Interviewer: The target is a response regulatory domain-containing protein from Sphingomonadaceae.

Target sequence: MLVIEDDIDCAEELAELLESYDMTVRVAHDLSSARARAAEQEFDVALVDLALGQENGLEVAQEWHREGRFVVLLTGSSPGEVDMAGFTGAPPPVMRKPVDVRELRSLIAPD

Starting minibinder sequence: SNYTPQEIKAYERMAERFVRKREELRKQGLSEEEALKELAKSYLRIASSVELDPELEEEAFRLALKYEKILKKFKELLEKVKKEEAQ

Predicted structure:
């Protein structure tokens, strides 16, 4: 799993909780690092915070989704307010923050 | 009974990171109150980003801080910062 979150403290705590449910987590704090992490190693899912300081997570999420990668969008606002127009095919899942790790685990796990 | 050892350990590590951050802020010259206020702001950002279990959190911070006085002061400052950010 790859987590893209610009707040270092938030990213660290989210990763810690995900790891407590036996996930292997890598973190990136900006788009440059996110692209570097993705190039270094495959990921089964990416959690993309749409608000990355002055950057917008939608750009990288759309790119990875177009490449057929599994992305989950994280938003502080209503999920219905996320601009989904740039996604091709079936839209990726959207979760409102604060992230419920149990709900996230259920969302990304196959039945 | 409702929590795994891994969940408990994750919250304990979170509390330990807060203790370390408090110590670092004090070394930088912040007062006890200034350091705790910065920790309260950091906590509120975290709680807005990831859902935290209040029982696990309470127990972890109680053990990590070791002093009821510091924990009580942190909780007081947390409420103040929460109120200020709601404006």

Designer: All structures and binding effects here are computed, and only experiments could confirm them.

Interviewer: The first design combines p.Gln6Tyr and p.Ile46Gly in the binder. What happens?

Designer: Gln6 rests against target Ser20, and Ile46 against target Asp9, Cys10 and Glu13. The modelled interface deteriorates sharply, and the binder cannot be placed with confidence. Glycine removes a packing side chain and tends to destabilize helices, though the tyrosine may share the blame.

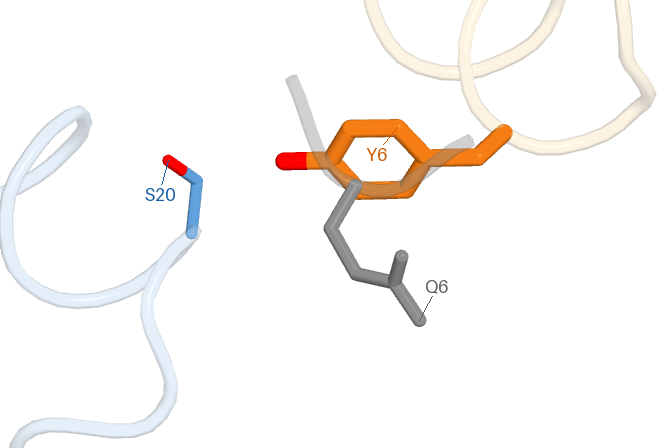
The p.Gln6Tyr variant is overlaid on the earlier pose near target Ser20, with the old side chain gray, the new one orange and target residues blue. Throughout, dashed lines are the polar contacts of just the one model drawn; the text follows the consensus of the predictions, so the two can differ.

Interviewer: What about p.Glu51Lys, in the binder's loop?

Designer: Glu51 makes a backbone hydrogen bond with target Val99 and lies against the similarly charged target Asp100. The mutation is predicted to be beneficial, so this design becomes the incumbent. Lysine keeps the backbone bond and forms a salt bridge with Asp100. Relieving the repulsion probably explains the gain.

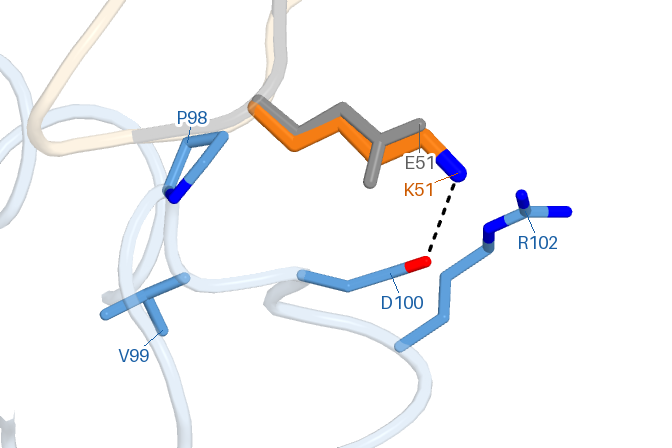
Binder p.Glu51Lys is shown with target Val99 and Asp100.

Interviewer: Next come p.Lys37Glu and p.Lys51Val together.

Designer: Lys37, in the second helix, has no lasting target contact, while Lys51 pairs with target Asp100. This is expected to be a weaker binder than the incumbent. Valine gives up the salt bridge but keeps the backbone bond and packs against target Pro98, Val99 and Asp100. Glu37 makes no steady contact, although extra negative charge may suit this acidic target poorly. The pair alone cannot separate the effects.

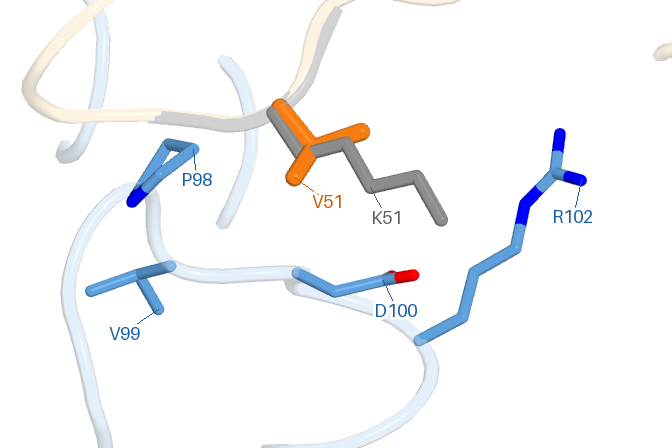
Binder p.Lys51Val is shown beside target Pro98, Val99 and Asp100.

Interviewer: And p.Tyr11Phe with p.Ala47Val?

Designer: Tyr11, in the first helix, leans on target Leu17, and Ala47 only grazes target Pro98. The modelled interaction gets much weaker. Phe11 loses hold of Leu17, while Val47 adds little contact. Either the missing hydroxyl or a branched valine in the second helix could be unsettling the fit.

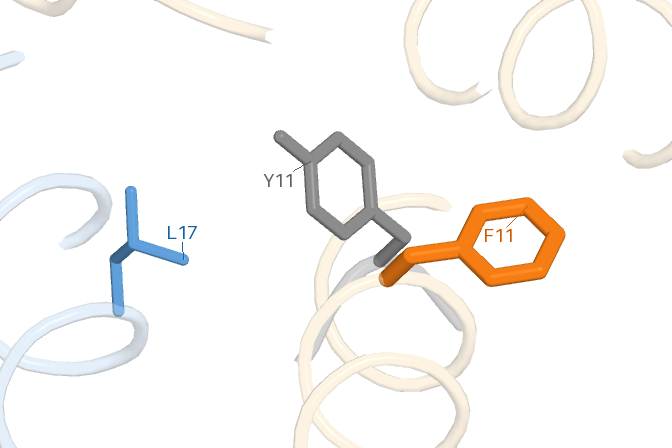
Binder p.Tyr11Phe is shown with target Leu17.

Interviewer: How does p.Arg45Glu fare?

Designer: Arg45, in the second helix, forms salt bridges with target Asp7 and Asp9. Reversing its charge is expected to hurt. Glutamate touches target Cys10 but puts a negative charge near Asp7, and the hydrogen bond from binder Ser42 to target Asp9 disappears. This acidic patch seems to need a positive partner.

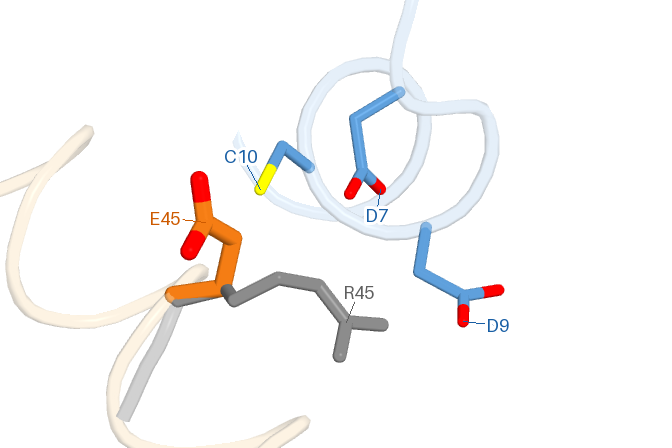
Binder p.Arg45Glu is shown with target Asp7, Asp9 and Cys10.

Interviewer: Now take p.Gln6Lys with p.Ser49Thr.

Designer: Gln6 contacts target Ser20. Ser49, closing the second helix, sits against target Cys10 and makes a backbone hydrogen bond with target Val99. Together the mutations are expected to help, and both join Lys51 in the new incumbent. Lys6 retains Ser20 and adds a salt bridge to target Asp22, while Thr49 preserves serine's contacts. The added charge pair or threonine's extra methyl could be responsible, as neither is isolated.

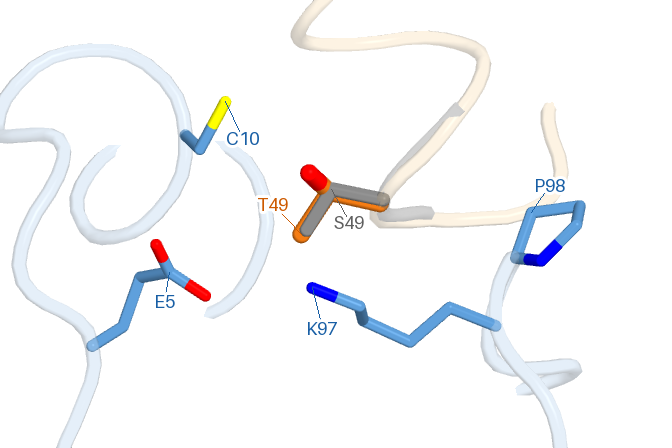
Binder p.Ser49Thr is shown near target Cys10, Lys97 and Pro98.

Interviewer: What does p.Lys51Val do alone on this background?

Designer: Lys51 still pairs with target Asp100, yet replacing it is predicted to be neutral. The incumbent keeps lysine. Valine maintains the backbone bond to target Val99, and its packing against target Pro98 may offset the lost salt bridge. Avoiding a negative charge here seems more important than supplying a positive one. It also casts suspicion on p.Lys37Glu in the earlier pair, although the background differs.

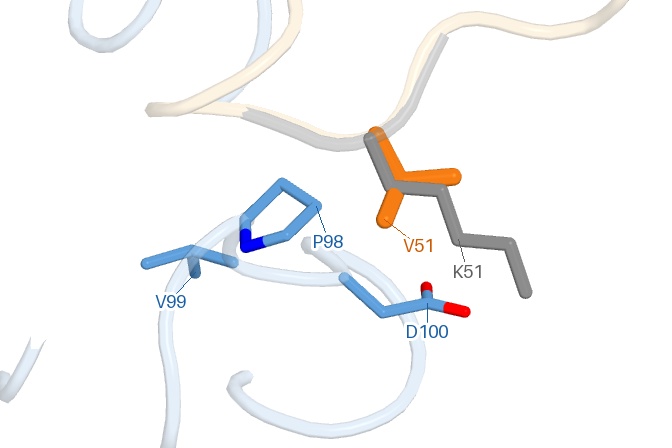
Binder p.Lys51Val is shown with target Pro98, Val99 and Asp100.

Interviewer: What about p.Arg45Met?

Designer: That replaces the arginine bridging target Asp7 and Asp9, and the modelled interface deteriorates. Methionine packs against target Asp7 and Cys10 but cannot form salt bridges. Since both neutral and acidic replacements fall short, the positive charge itself probably matters.

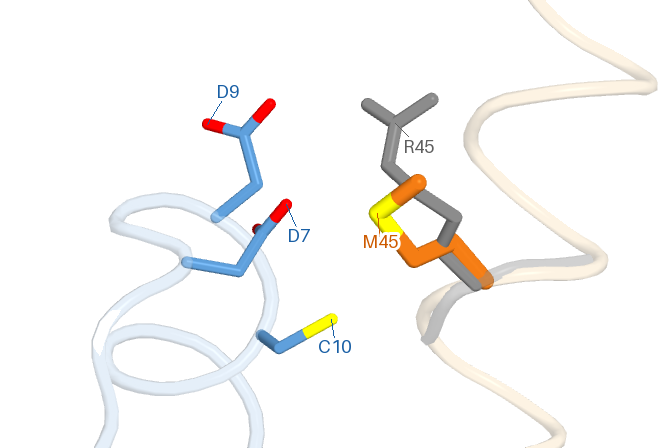
Binder p.Arg45Met is shown with target Asp7, Asp9 and Cys10.

Interviewer: And p.Phe61Leu, in the third helix?

Designer: Phe61 has no persistent contact with the target. The modelled interaction is essentially unchanged, so the mutation is not kept. Leucine also stays clear of the target and presumably serves as an adequate hydrophobic substitute within the binder.

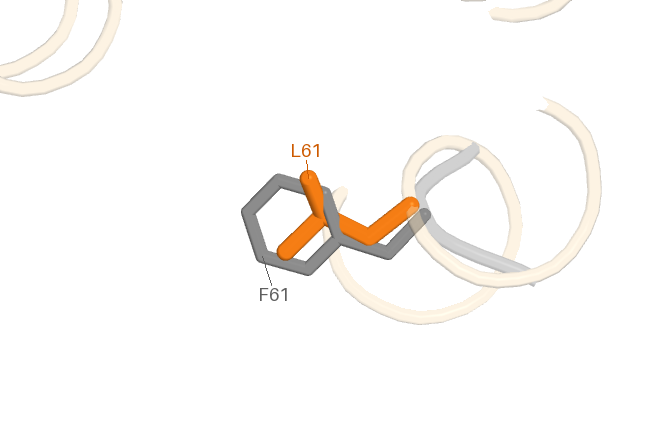
Binder p.Phe61Leu is shown, with no target residue near enough to draw.

Interviewer: What follows from p.Met14Glu?

Designer: Met14 reaches from the first helix to lie against target Glu13. The mutation is predicted to be deleterious. Glutamate still touches Glu13, but now two negative groups sit together, and they probably repel where uncharged methionine packs comfortably.

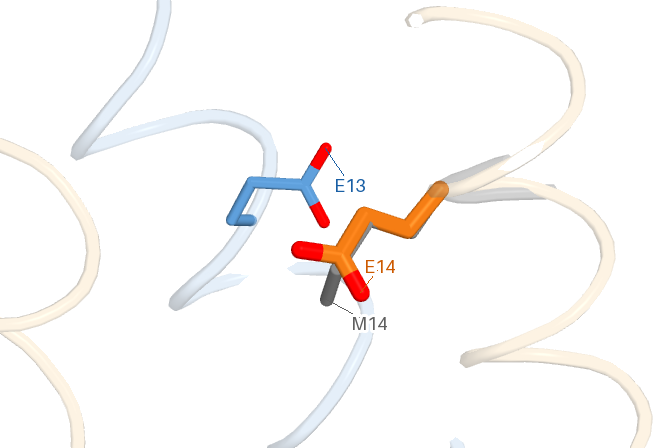
Binder p.Met14Glu is shown with target Glu13.

Interviewer: Consider p.Ile46Leu.

Designer: Ile46 fits against target Asp9, Cys10 and Glu13. With leucine, the design is expected to be a weaker binder. The new side chain keeps Cys10 and Glu13 but loses Asp9, and binder Arg17 no longer packs against target Glu12. The two side chains are isomers, so branching and shape appear to matter beyond hydrophobicity.

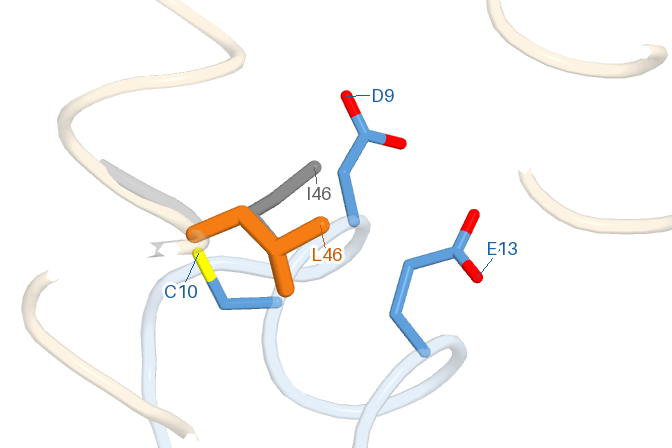
Binder p.Ile46Leu is shown with target Asp9, Cys10 and Glu13.

Interviewer: How about p.Val19Ala?

Designer: Val19 belongs to the first helix but makes no steady target contact. Shortening it is predicted to be neutral, and the incumbent stands. Alanine does not engage the target either, and it suits helices, so the binding face is probably undisturbed.

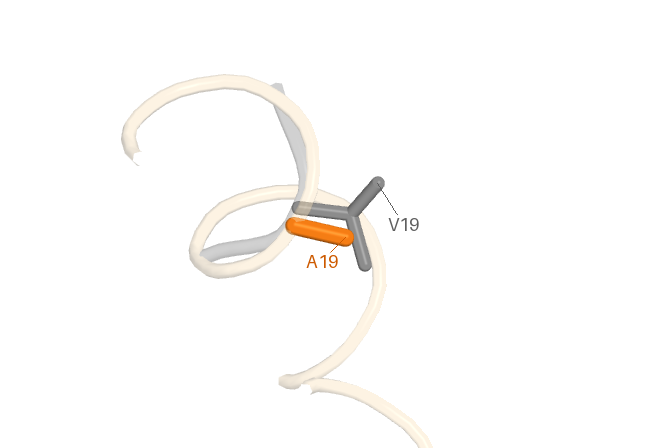
Binder p.Val19Ala is shown, with no target residue within drawing range.

Interviewer: What does p.Thr49Tyr do?

Designer: Thr49 touches target Cys10 and bonds to the backbone of target Val99. The modelled interaction gets weaker. Tyrosine keeps both contacts and also reaches target Glu5, Leu14, Leu74 and Lys97, so lost contacts do not explain the result. Perhaps the ring crowds the site or shields charged groups from water.

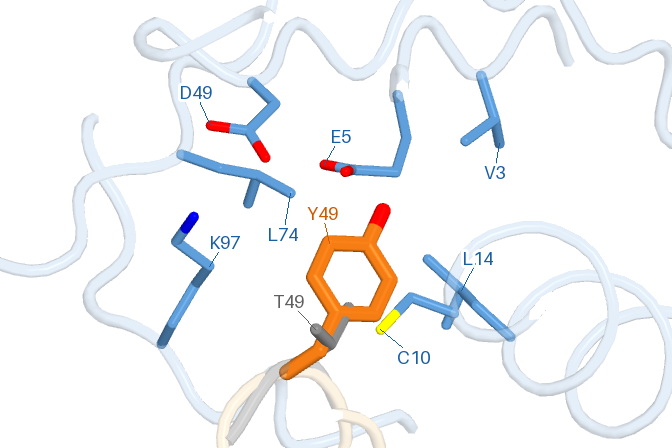
Binder p.Thr49Tyr is shown among target Glu5, Cys10, Leu14, Leu74 and Lys97.

Interviewer: And p.Ile46Arg?

Designer: This again replaces the isoleucine against target Asp9, Cys10 and Glu13, and it is expected to hurt badly. Arginine gains a salt bridge with Glu13 but loses Asp9. Binder Arg13 and Arg17 also lose packing against target Glu16 and Glu12, respectively. A long, charged side chain probably disrupts a spot suited to compact packing, despite its acidic surroundings.

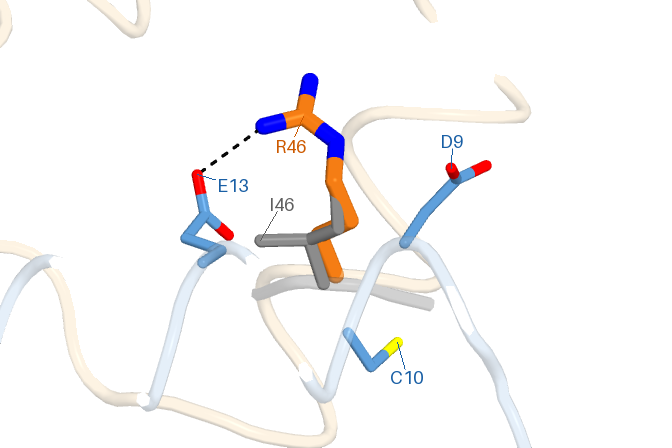
Binder p.Ile46Arg is shown with target Asp9, Cys10 and Glu13.

Interviewer: What happens with p.Val50Thr?

Designer: Val50, in the loop, nestles against target Leu14 and Leu17. Here the modelled interface deteriorates. Threonine retains only Leu14. It has nearly valine's shape, but a hydroxyl replaces a methyl, which likely suits this hydrophobic patch poorly.

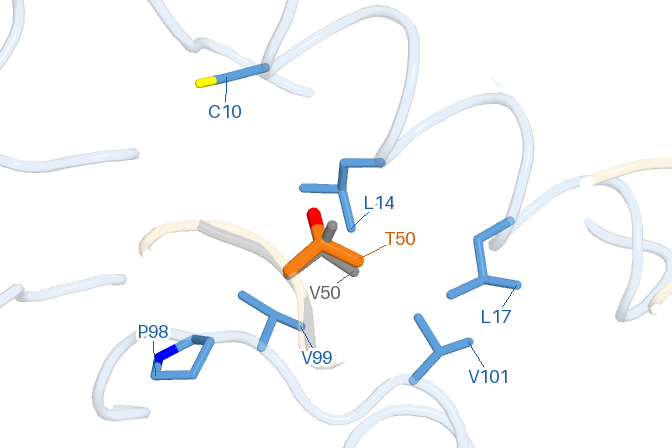
Binder p.Val50Thr is shown near target Leu14 and Leu17.

Interviewer: Now pair p.Ser48Gln with p.Lys51Val.

Designer: Ser48, in the second helix, just brushes target Lys97 and Pro98, and Lys51 pairs with target Asp100. The combination is predicted to be deleterious. Val51 again trades the salt bridge for packing, and Gln48 remains marginal to the interface. Because the valine alone is predicted to be neutral, glutamine is the likelier cause, though its contacts do not show why.

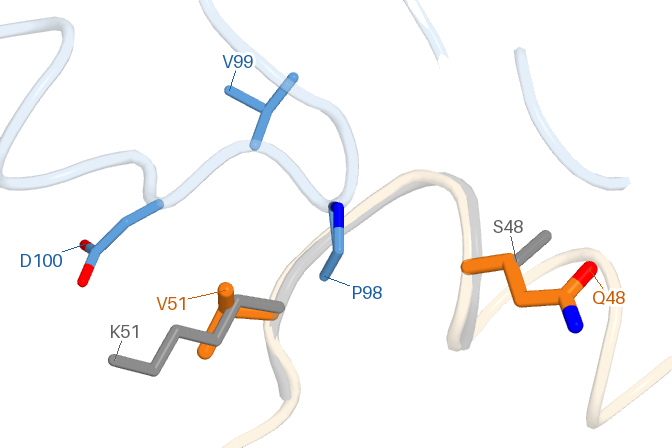
Binder p.Ser48Gln and p.Lys51Val are shown with target Pro98, Val99 and Asp100.

Interviewer: What about p.Ala10Leu?

Designer: Ala10, in the first helix, lightly touches target Glu16, Leu17 and Ser20. This design is expected to be a far weaker binder. Leucine packs against Glu16 and Leu17, but binder Tyr11 loses its packing on target Leu17, and binder Glu7 its packing on target Tyr21. The extra bulk probably wedges the helices apart.

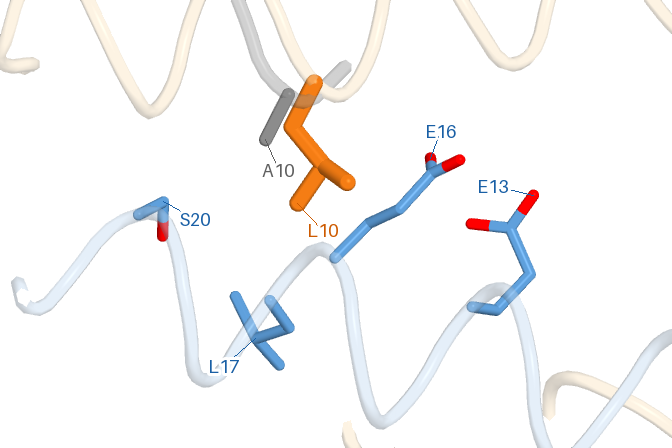
Binder p.Ala10Leu is shown with target Glu16, Leu17 and Ser20.

Interviewer: And p.Ser48Gln with p.Glu58Asp?

Designer: Ser48 skims target Lys97 and Pro98, while Glu58, in the third helix, has no regular target contact. The modelled interaction gets weaker. Neither replacement changes those contacts, so they offer no explanation. Glutamine is again suspect, but aspartate's lower helix propensity could contribute.

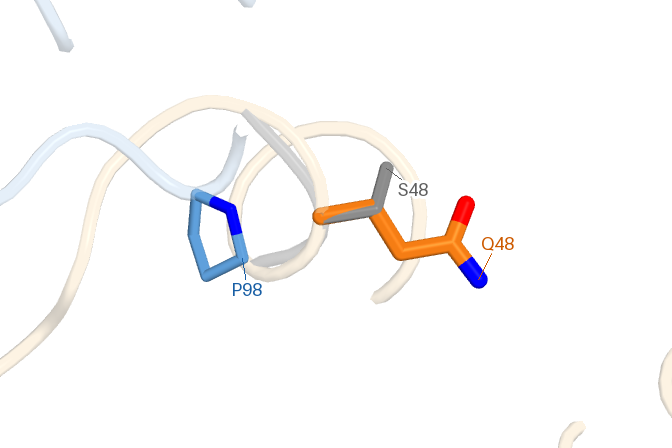
Binder p.Ser48Gln is shown beside target Pro98.

Interviewer: How do p.Lys21Arg and p.Ser48Gly fare?

Designer: Lys21, in the first helix, forms a salt bridge with target Asp9, and Ser48 lies at the fringe near target Lys97 and Pro98. The pair is expected to hurt. Arg21 keeps the charge but loses the bridge, while Gly48 still scarcely meets the target and may loosen its helix. Either could account for the decline.

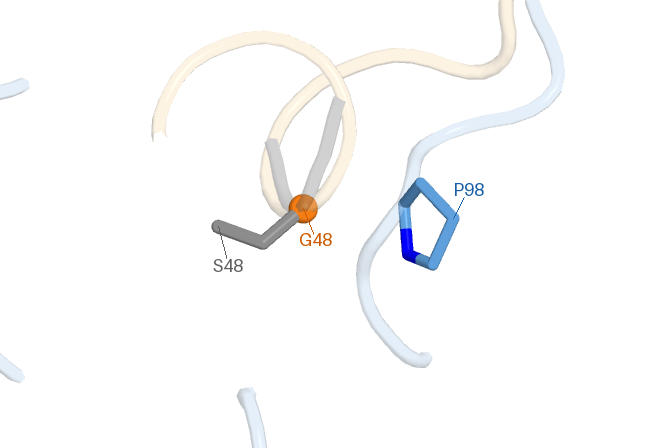
Binder p.Ser48Gly is shown beside target Pro98.

Interviewer: Which design is best overall?

Designer: The incumbent carrying p.Gln6Lys, p.Ser49Thr and p.Glu51Lys. It is expected to be a much stronger binder than the start, and its interface is modelled with confidence.

Final sequence: SNYTPKEIKAYERMAERFVRKREELRKQGLSEEEALKELAKSYLRIASTVKLDPELEEEAFRLALKYEKILKKFKELLEKVKKEEAQ

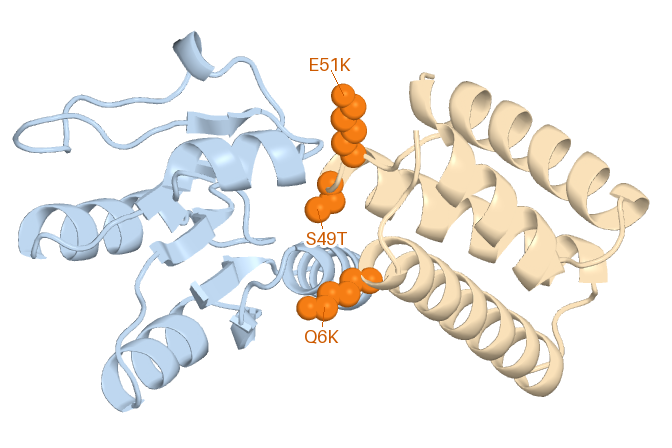
The final complex is shown with the target pale blue, the binder pale orange and side chains that differ from the start as orange spheres.

Interviewer: What does this target want from a binder?

Designer: The predictions favor positive charges facing its acidic surface. Binder Arg45 pairs with target Asp7 and Asp9, Lys21 with target Asp9, and Lys6 with target Asp22. Binder Arg13 and Arg17 meet target Glu16, with Arg17 also reaching target Glu13. Binder Glu7 supplies the opposite charge for target Arg102 and hydrogen-bonds to target Tyr21.

They also favor closely fitted packing: binder Ile46 against target Asp9, Cys10 and Glu13, Met14 against target Glu13, and Val50 and Tyr11 on the target's leucine patch. Binder positions 49 and 51 bond to the backbone of target Val99, with a small side chain preferred at 49 and either lysine or valine accepted at 51. Serine remains the safest choice at 48.

The predicted liabilities in the binder are acids at 14, 45 and 51, bulk at 10 and 49, a polar group at 50, and reshaping Ile46. An added contact or salt bridge appears worthwhile only when the surrounding fit survives.